# Mutating a minibinder against a Myb-like domain-containing protein

The target was a Myb-like domain-containing protein from rosids, possibly just one domain of it.

Target sequence: MSGNSEAIPNAAQSTSTRRKSPKWTTDQNLVLLSGWIKFGTGSIVSRNKKCESYWGKIAEYCNEHCSFDPPRDGISCKNHYNYMNPKLAKWVGAYDSAKRLQQSGWSEQDVLAKAHDLNSSANKGSFNLMQEWLNVRDQPSYRS

Starting minibinder: QSAEKVIRRAKQLIREMREFRRSEKAVDEAAKDNPNNEALFKVLQEKLKKEGVVLQLLAKVLYHKIRRLLEELEEEEEQ

Here is the predicted structure of the unmutated complex.
């Protein structure tokens, strides 16, 4: 049995990135963010350190308000939030930089186009959580 | 999944939004009547703002579900 050379590429890919979860739809993302806002991550619940219980409540909320196949559990919801949150944070930084570069006559569409350019330059890949950001951008967690 | 489930969720959401608006008005009026407790009413008002965003997000998701169901009915009529 040829040994380790074929396993090494998979092991390296597996250690850095496990197989990606099924893609969440925009509606599923919105419900997850709604649950996160509703239960408040920085609240007393977080201090009680029952992380399973907290994300379990978010998962119940998600399964109640949107269709998931299979139904999500707390680990799935936590992992997906941890996937989205850094992308949203980097986007907020790019958008803030674009606002600072805004010149006379720029429309909001011009600012957004610049933010996409800045985000793509600083981060691999395009930003694809626009609807999610538009709906939560006024929350303290997502202001610059 | 079924149209009946969507209708039930819409009615529930409308009731919750009405209750939310009543609570928002009540807290705003209590804050005016009790200026010595401004910090308390700011906390309550911020909590209600979060509840408002939660309801708005759920309304968007429900709207999208209704749109998909209508598109399915239109596709059946075109057969």
């Amino acid at each position: 049995m040829s040994g380790n050379s074929e396993a090494i590429p998979n092991a390296a890919q597996s250690t850095s990135t496990r197989r990606k979860s099924p893609k969440w739809t925009t509606d599923q993302n919105l419900v997850l963010l709604s649950g996160w806002i509703k239960f408040g991550t920085g609240s007393i619940v977080s201090r009680n350190k029952k992380c399973e219980s907290y994300w379990g409540k978010i998962a119940e909320y998600c399964n109640e308000h949107c269709s998931f196949d299979p139904p999500r559990d707390g680990i799935s919801c936590k992992n997906h939030y941890n996937y989205m949150n850094p992308k949203l944070a980097k986007w907020v930084g790019a958008y803030d930089s674009a606002k600072r570069l805004q010149q006379s006559g720029w429309s909001e569409q011009d600012v957004l186009a610049k933010a996409h350019d800045l985000n793509s330059s600083a981060n691999k890949g395009s930003f694809n959580l626009m609807q999610e950001w538009l709906n939560v951008r006024d929350q303290p967690s997502y202001r610059s | 999944q079924s149209a009946e489930k969507v209708i039930r969720r819409a009615k529930q959401l409308i009731r919750e939004m009405r209750e939310f608006r009543r609570s928002e008005k009540a807290v705003d009026e209590a804050a005016k009547d009790n200026p010595n407790n401004e910090a308390l009413f700011k906390v309550l008002q911020e909590k209600l703002k979060k509840e408002g965003v939660v309801l708005q997000l759920l309304a968007k998701v429900l709207y999208h579900k209704i749109r998909r169901l209508l598109e399915e009915l239109e596709e059946e009529e075109e057969q």

Every structure here, and every gain, loss or lack of change, was estimated by computation rather than measured.

1. R9K+V61L was predicted to be severely damaging relative to the parent, the best design so far. On the binder's first helix, K9 kept arginine's hydrogen bond to the backbone of target E64. On the second helix, V61 had rested against target D27, L30 and V31, and leucine lost L30. The longer side chain may have fitted poorly, but this modest contact change hardly explains so large a drop.

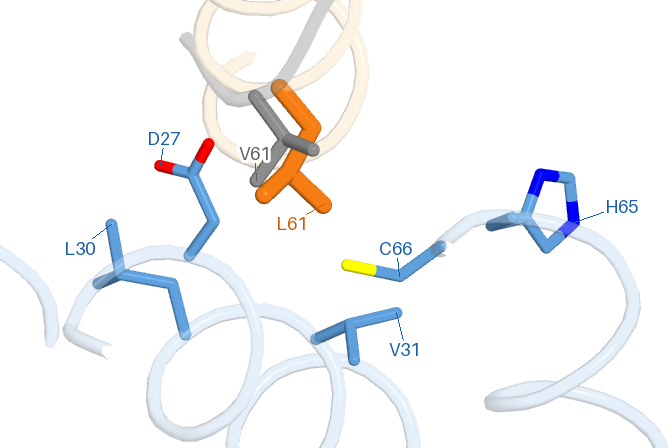
V61L near target D27, L30 and V31, with the old side chain in gray, the new one in orange and target residues in blue. In every panel, a dashed line is a polar contact in that particular model; the description keeps to bonds found in a majority of the models.

2. For L57K+L58R, the prediction was heavily damaging, and the mutant could not be placed reliably on the target. In the parent's second helix, L57 lay against target S34 and N135, and L58 against target Y61 and H65. Long, positively charged side chains are costly to bury, which may explain why they served poorly in place of these leucines.

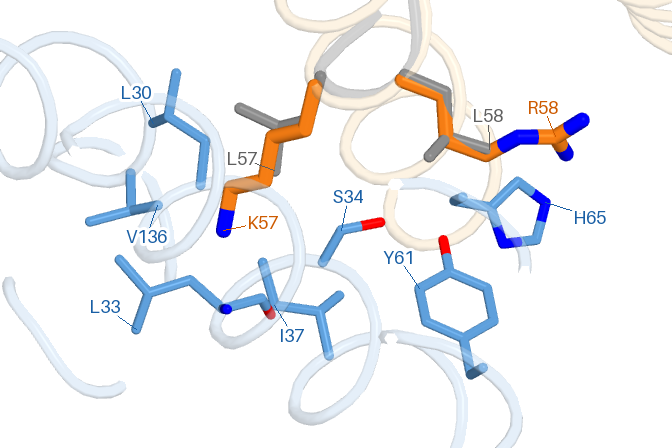
L57K+L58R laid onto the parent's pose, near target S34, Y61 and H65.

3. L58P+K60L was predicted to be very damaging. No dependable pose emerged to show what became of the contacts of L58 with target Y61 and H65, or of K60 with target N135. Proline lacks the backbone NH that a helix needs for hydrogen bonding, so distortion of the second helix is a plausible cause.

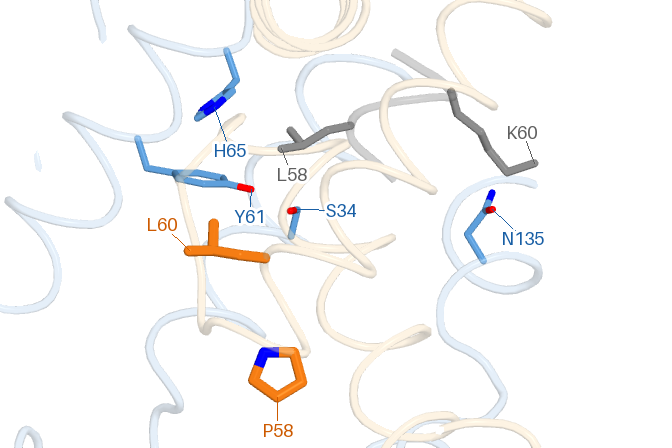
L58P+K60L laid onto the parent's pose, near target Y61, H65 and N135.

4. The mutant V54I+L57K was predicted to be severely damaging, and its position on the target was uncertain. Binder V54 had nestled against target I37 and K38, one helical turn from L57. Isoleucine added only a carbon, whereas lysine brought a charge to a packing position. L57K had now appeared in two poor mutants, making it the likelier culprit, although it was never tested alone.

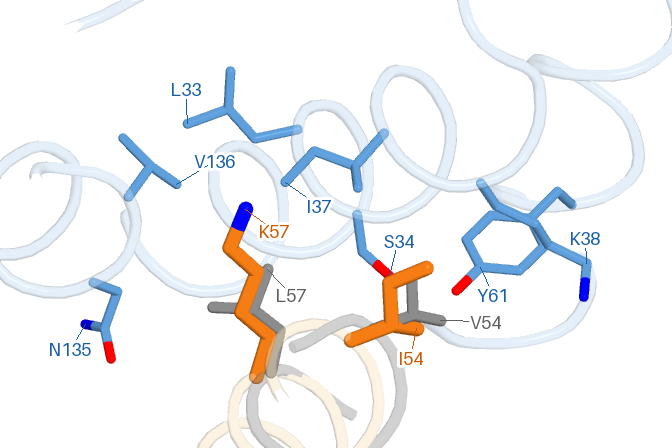
V54I+L57K laid onto the parent's pose, near target S34, I37, K38 and N135.

5. K50N+L57Y came out as strongly damaging in the prediction, with no trustworthy pose. Asparagine shortened the binder side chain that had leaned on target I37, while tyrosine put a broad, rigid ring where L57 had met target S34 and N135. The ring may have been too large for that space.

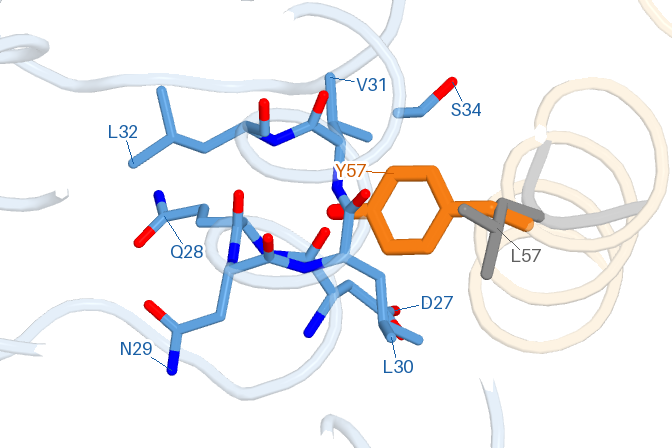
L57Y laid onto the parent's pose, near target L30, V31 and S34.

6. K50E+L58I was predicted to be tolerated, with no real gain, so the parent stayed. Binder I58 preserved leucine's packing on target Y61 and H65, while E50 only grazed target I37, T41 and Q139. Elsewhere, binder E46 formed a salt bridge with target R143, V53 met target Q139, and V54 made a backbone hydrogen bond to target S34. These additions may have offset the looser contact at position 50.

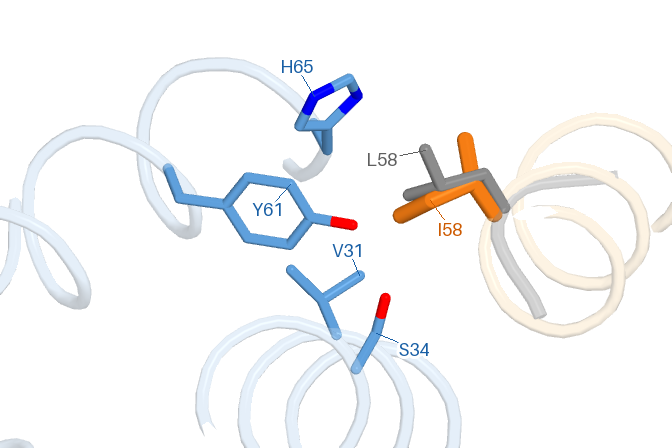
L58I beside target S34, Y61 and H65.

7. With V61M+R68K, the predicted effect was severely damaging, and the binding arrangement was unresolved. Both positions on the second helix had faced target D27: V61 packed against it and its neighbors L30 and V31, and R68 formed a salt bridge with it. Methionine is longer than valine, and lysine keeps the charge but lacks arginine's broad hydrogen-bonding group. Either could have upset this patch.

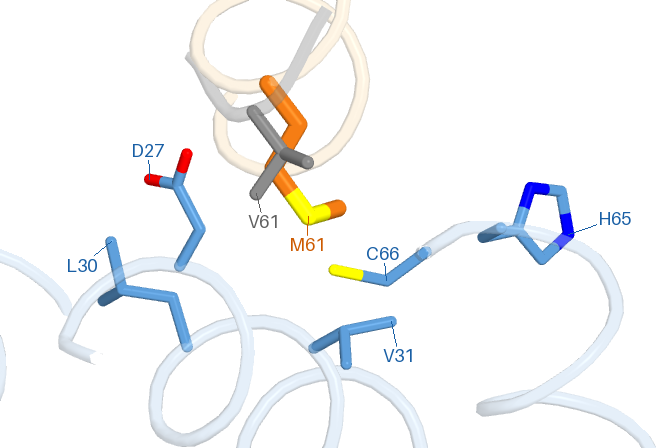
V61M near target D27, L30 and V31.

8. K50S+L58E was predicted to be neutral and was not carried forward. Binder S50 traded packing on target I37 for a hydrogen bond to target Q139. E58 still lay against target Y61 and H65 and also hydrogen-bonded to the tyrosine, suggesting that this site could accept a charge that found a partner. Salt bridges appeared from binder R9 to target E64 and from binder E46 to target R143, while binder K60 lost target N135 and V61 lost target L30.

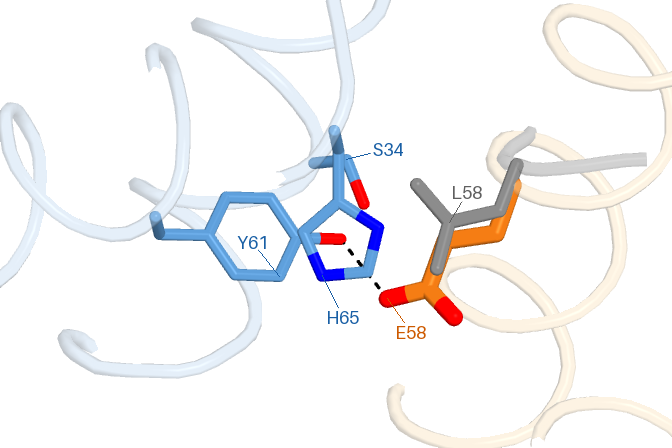
L58E beside target S34, Y61 and H65.

9. The prediction for L57S+V61F was very damaging, and it offered no reliable placement. Serine removed most of the binder side chain that had covered target S34 and N135. Phenylalanine added a ring where valine had fitted against target D27, L30 and V31. A gap at one site, crowding at the other, or both could account for the result.

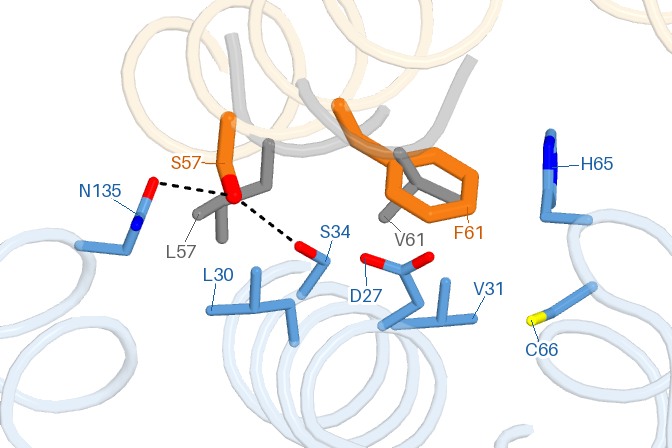
L57S+V61F near target D27, L30, V31, S34 and N135.

10. Q56K+K60I was predicted to be highly advantageous and became the parent. On the second helix, Q56 had made no consistent contact, but K56 lay against target N135 and hydrogen-bonded to its backbone. I60 only brushed target L30 and N135, where K60 had packed on the latter. Binder V53 gained target Q139, L57 gained target L33, and V54 made a backbone hydrogen bond to target S34. Moving the lysine one turn may have seated the helix better, but neither mutation can take the credit alone.

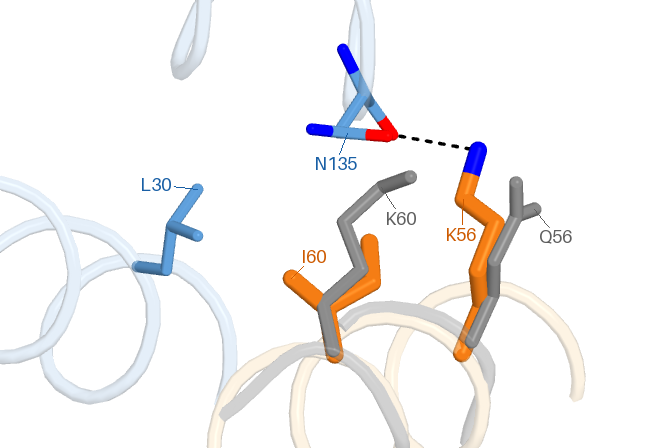
Q56K+K60I near target L30 and N135, with the old binder laid onto the new pose.

11. K49L+L57F was predicted to be heavily damaging, leaving the pose in doubt. Binder K49 had sat close to target R143, so removing its positive charge might have eased a repulsion. Phenylalanine, however, had to fit where L57 packed on target L33, S34 and N135. As with tyrosine earlier, an aromatic ring may have been too bulky here.

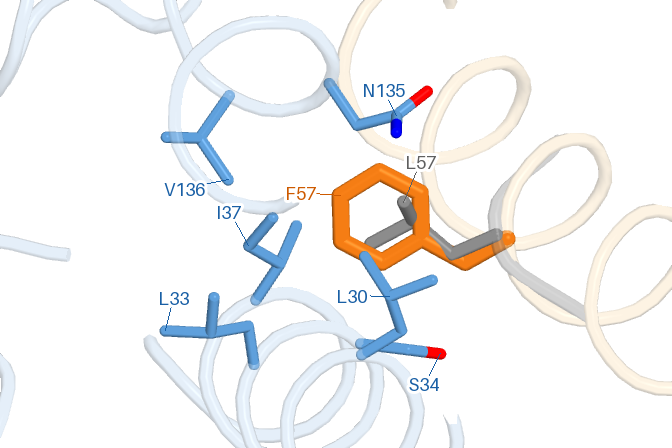
L57F near target L33, S34 and N135.

12. In the prediction, R9L+E46D was severely damaging. Binder L9 packed on target H65, as R9 did in this parent, while the shorter D46 lost glutamate's faint contact with target P140. The whole binder shifted: Q12 reached target H65, E16 paired with target K38, and V53 met target I37. Meanwhile L58 left target Y61 and H65, and V54 lost its hydrogen bond to target S34. The new contacts apparently could not replace those central ones.

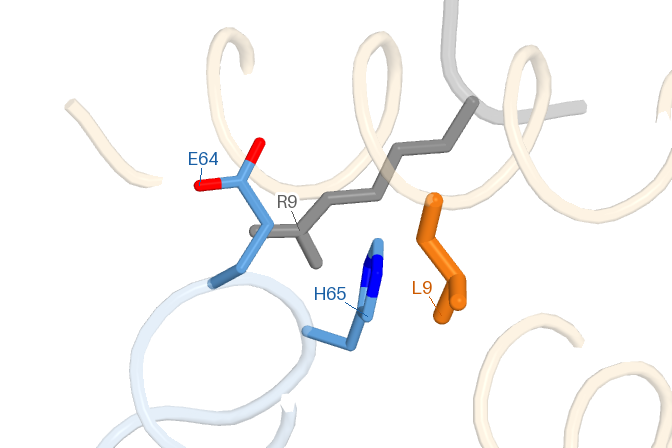
R9L beside target E64 and H65.

13. K49Q+R67S was predicted to be tolerated, and the parent was retained. Binder Q49 exchanged lysine's like-charge encounter with target R143 for a hydrogen bond to target Q139. Position 67 of the binder had no lasting contact before or after. The tidier chemistry at position 49 brought no net benefit, and the contacts do not say why.

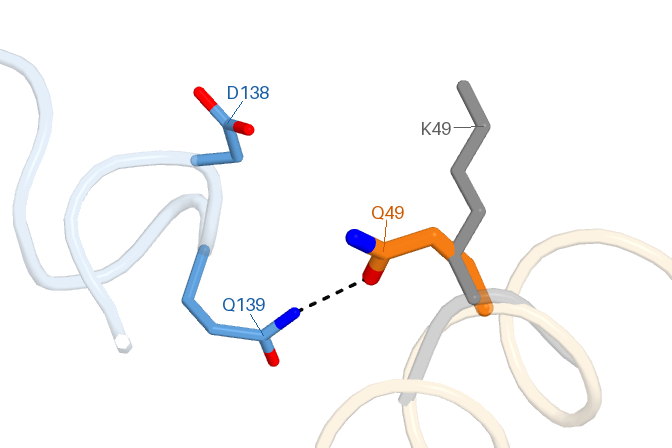
K49Q beside target D138 and Q139.

14. K50R+L58Y was predicted to be strongly damaging. Binder R50 kept lysine's packing on target I37, and V61 gained a contact with target C66. Y58, though, touched target H65 without the contact that leucine had also made with target Y61. The ring may have been unable to settle against both residues.

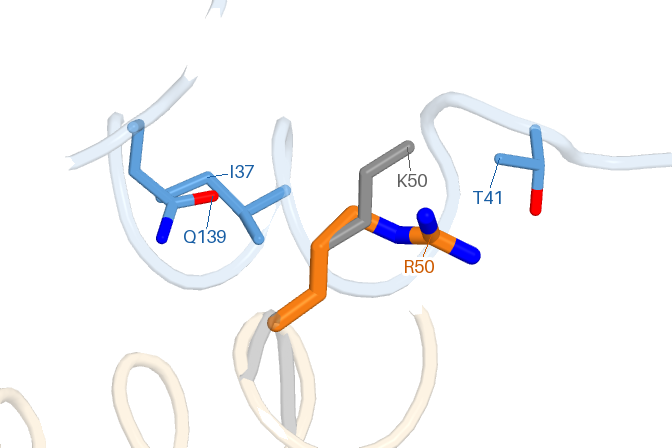
K50R near target I37, T41 and Q139.

15. For K50R+L57V, the predicted effect was neutral, and the parent stood. Binder R50 again rested on target I37, which pointed to L58Y as the likelier problem in the previous mutant. V57 kept target S34 and gained L30, but gave up L33 and N135. Binder V54 switched from hydrogen bonding to packing on target S34, and V61 lost target L30. A compact, branched hydrophobic residue seemed acceptable at position 57.

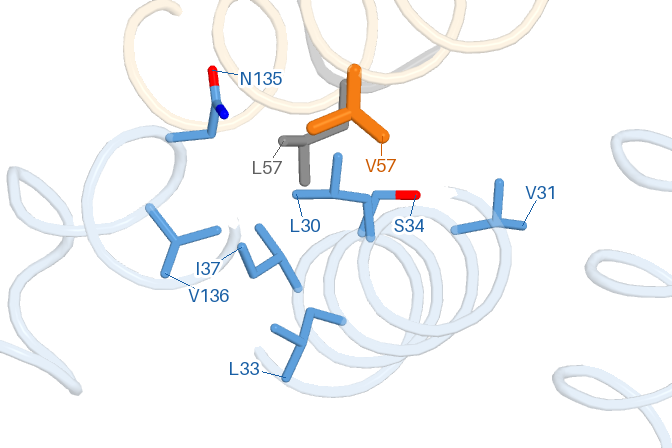
L57V near target L30, L33, S34 and N135.

16. K50I+L58F was predicted to be very damaging, with no convincing placement on the target. Isoleucine replaced the flexible binder lysine beside target I37, and phenylalanine replaced the leucine against target Y61 and H65. Together with the tyrosine mutant, this suggested that position 58 disfavored aromatic rings, though K50I may have contributed.

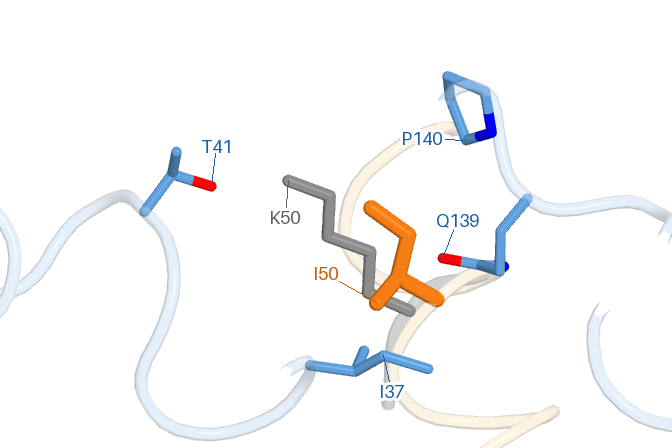
K50I laid onto the parent's pose, near target I37, T41 and Q139.

17. The pair K49D+V53K was predicted to be severely damaging. Binder D49 found no stable partner, despite lysine's earlier proximity to target R143. K53 swapped valine's packing on target Q139 for a salt bridge with target D138 and a hydrogen bond to the backbone of target N135. Binder K56 lost its hold on N135, as if the lysines competed, and V54 lost its hydrogen bond to target S34. New contacts from binder R9 to target C66 and Q12 to target E64 did not compensate.

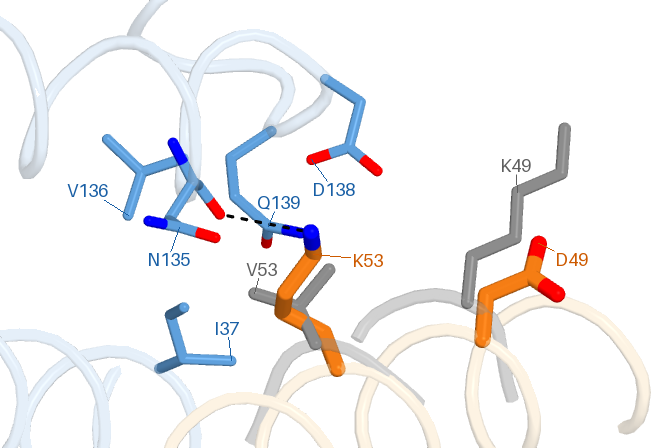
K49D+V53K near target N135, D138 and Q139.

18. K50S+L57I was predicted to be advantageous and became the parent. Binder S50 left target I37 to hydrogen-bond with target Q139. I57 exchanged target L33 for L30 and kept both S34 and N135, the latter of which valine had lost. Binder E46 gained a salt bridge to target R143, and V54 packed on target S34. The hydrogen bonds from V54 and K56 disappeared, as did V53's contact with target Q139. Better packing and new polar contacts may have shared the benefit.

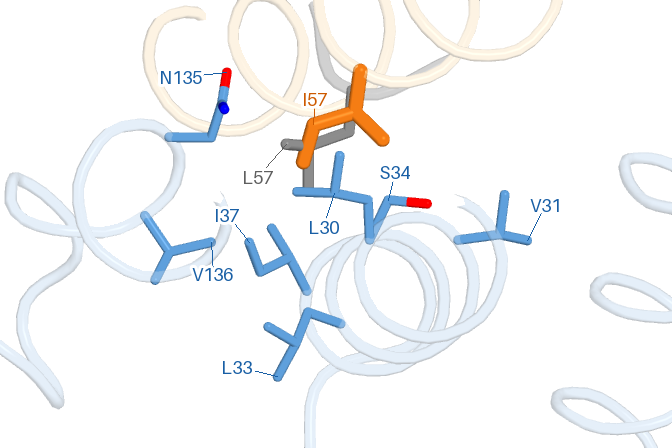
L57I near target L30, L33, S34 and N135.

19. Q1M+R9L was predicted to be damaging, so the parent was kept. The binder's first residue made no regular contact in either form. R9 had packed on target E64 and formed a salt bridge with it, whereas L9 lay on target H65. Binder Q12 also reached H65, and E16 paired with target K38. Losing the charge pair at E64 was the more likely cause of the decline.

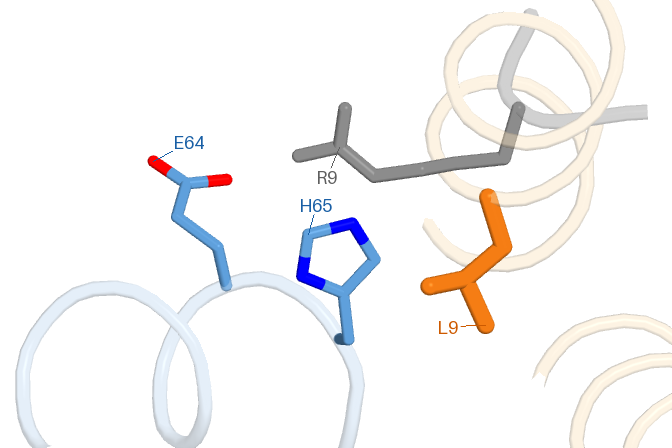
R9L next to target E64 and H65.

The best design was mutant 18, carrying K50S+Q56K+L57I+K60I. It was predicted to be highly advantageous relative to the start, with a confidently modelled interface.

Final minibinder: QSAEKVIRRAKQLIREMREFRRSEKAVDEAAKDNPNNEALFKVLQEKLKSEGVVLKILAIVLYHKIRRLLEELEEEEEQ

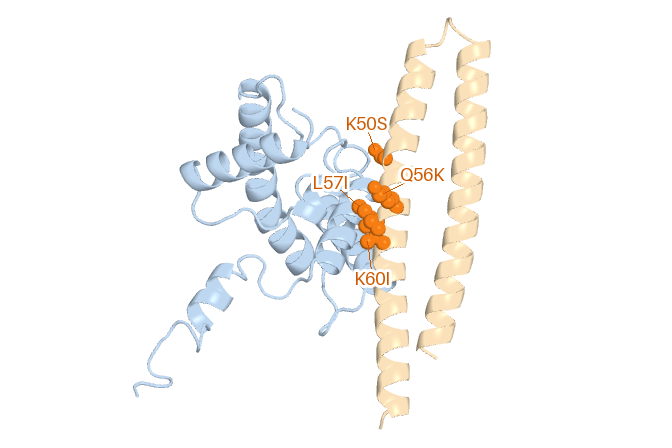
The final complex, with the target in pale blue, the binder in pale orange and side chains that differ from the start as orange spheres.

For this target, the predictions favored a helix with modestly sized hydrophobic side chains at its center. Binder V54 packed on target S34, I37 and K38; I57 on target L30, S34 and N135; L58 on target Y61 and H65; and V61 on target D27 and V31. Position 57 suited isoleucine, leucine or valine, and position 58 also tolerated isoleucine or a hydrogen-bonded glutamate.

Around that center, the models favored matched polar groups. Binder R68 formed a salt bridge with target D27, while H64 hydrogen-bonded to D27 and K65 to target S67. At the other end, binder E46 paired with target R143 and the small S50 hydrogen-bonded to target Q139. From the first helix, R9 paired with target E64. K56 and I60 together brought the largest predicted gain, although neither was a prominent contact in the final model.

The predictions argued against aromatic or positive residues at binder positions 57 and 58, serine at 57, proline at 58, anything larger than valine at 61, lysine at 53 alongside K56, and replacing R9. Because every mutant carried two mutations, these single-position preferences remain inferences.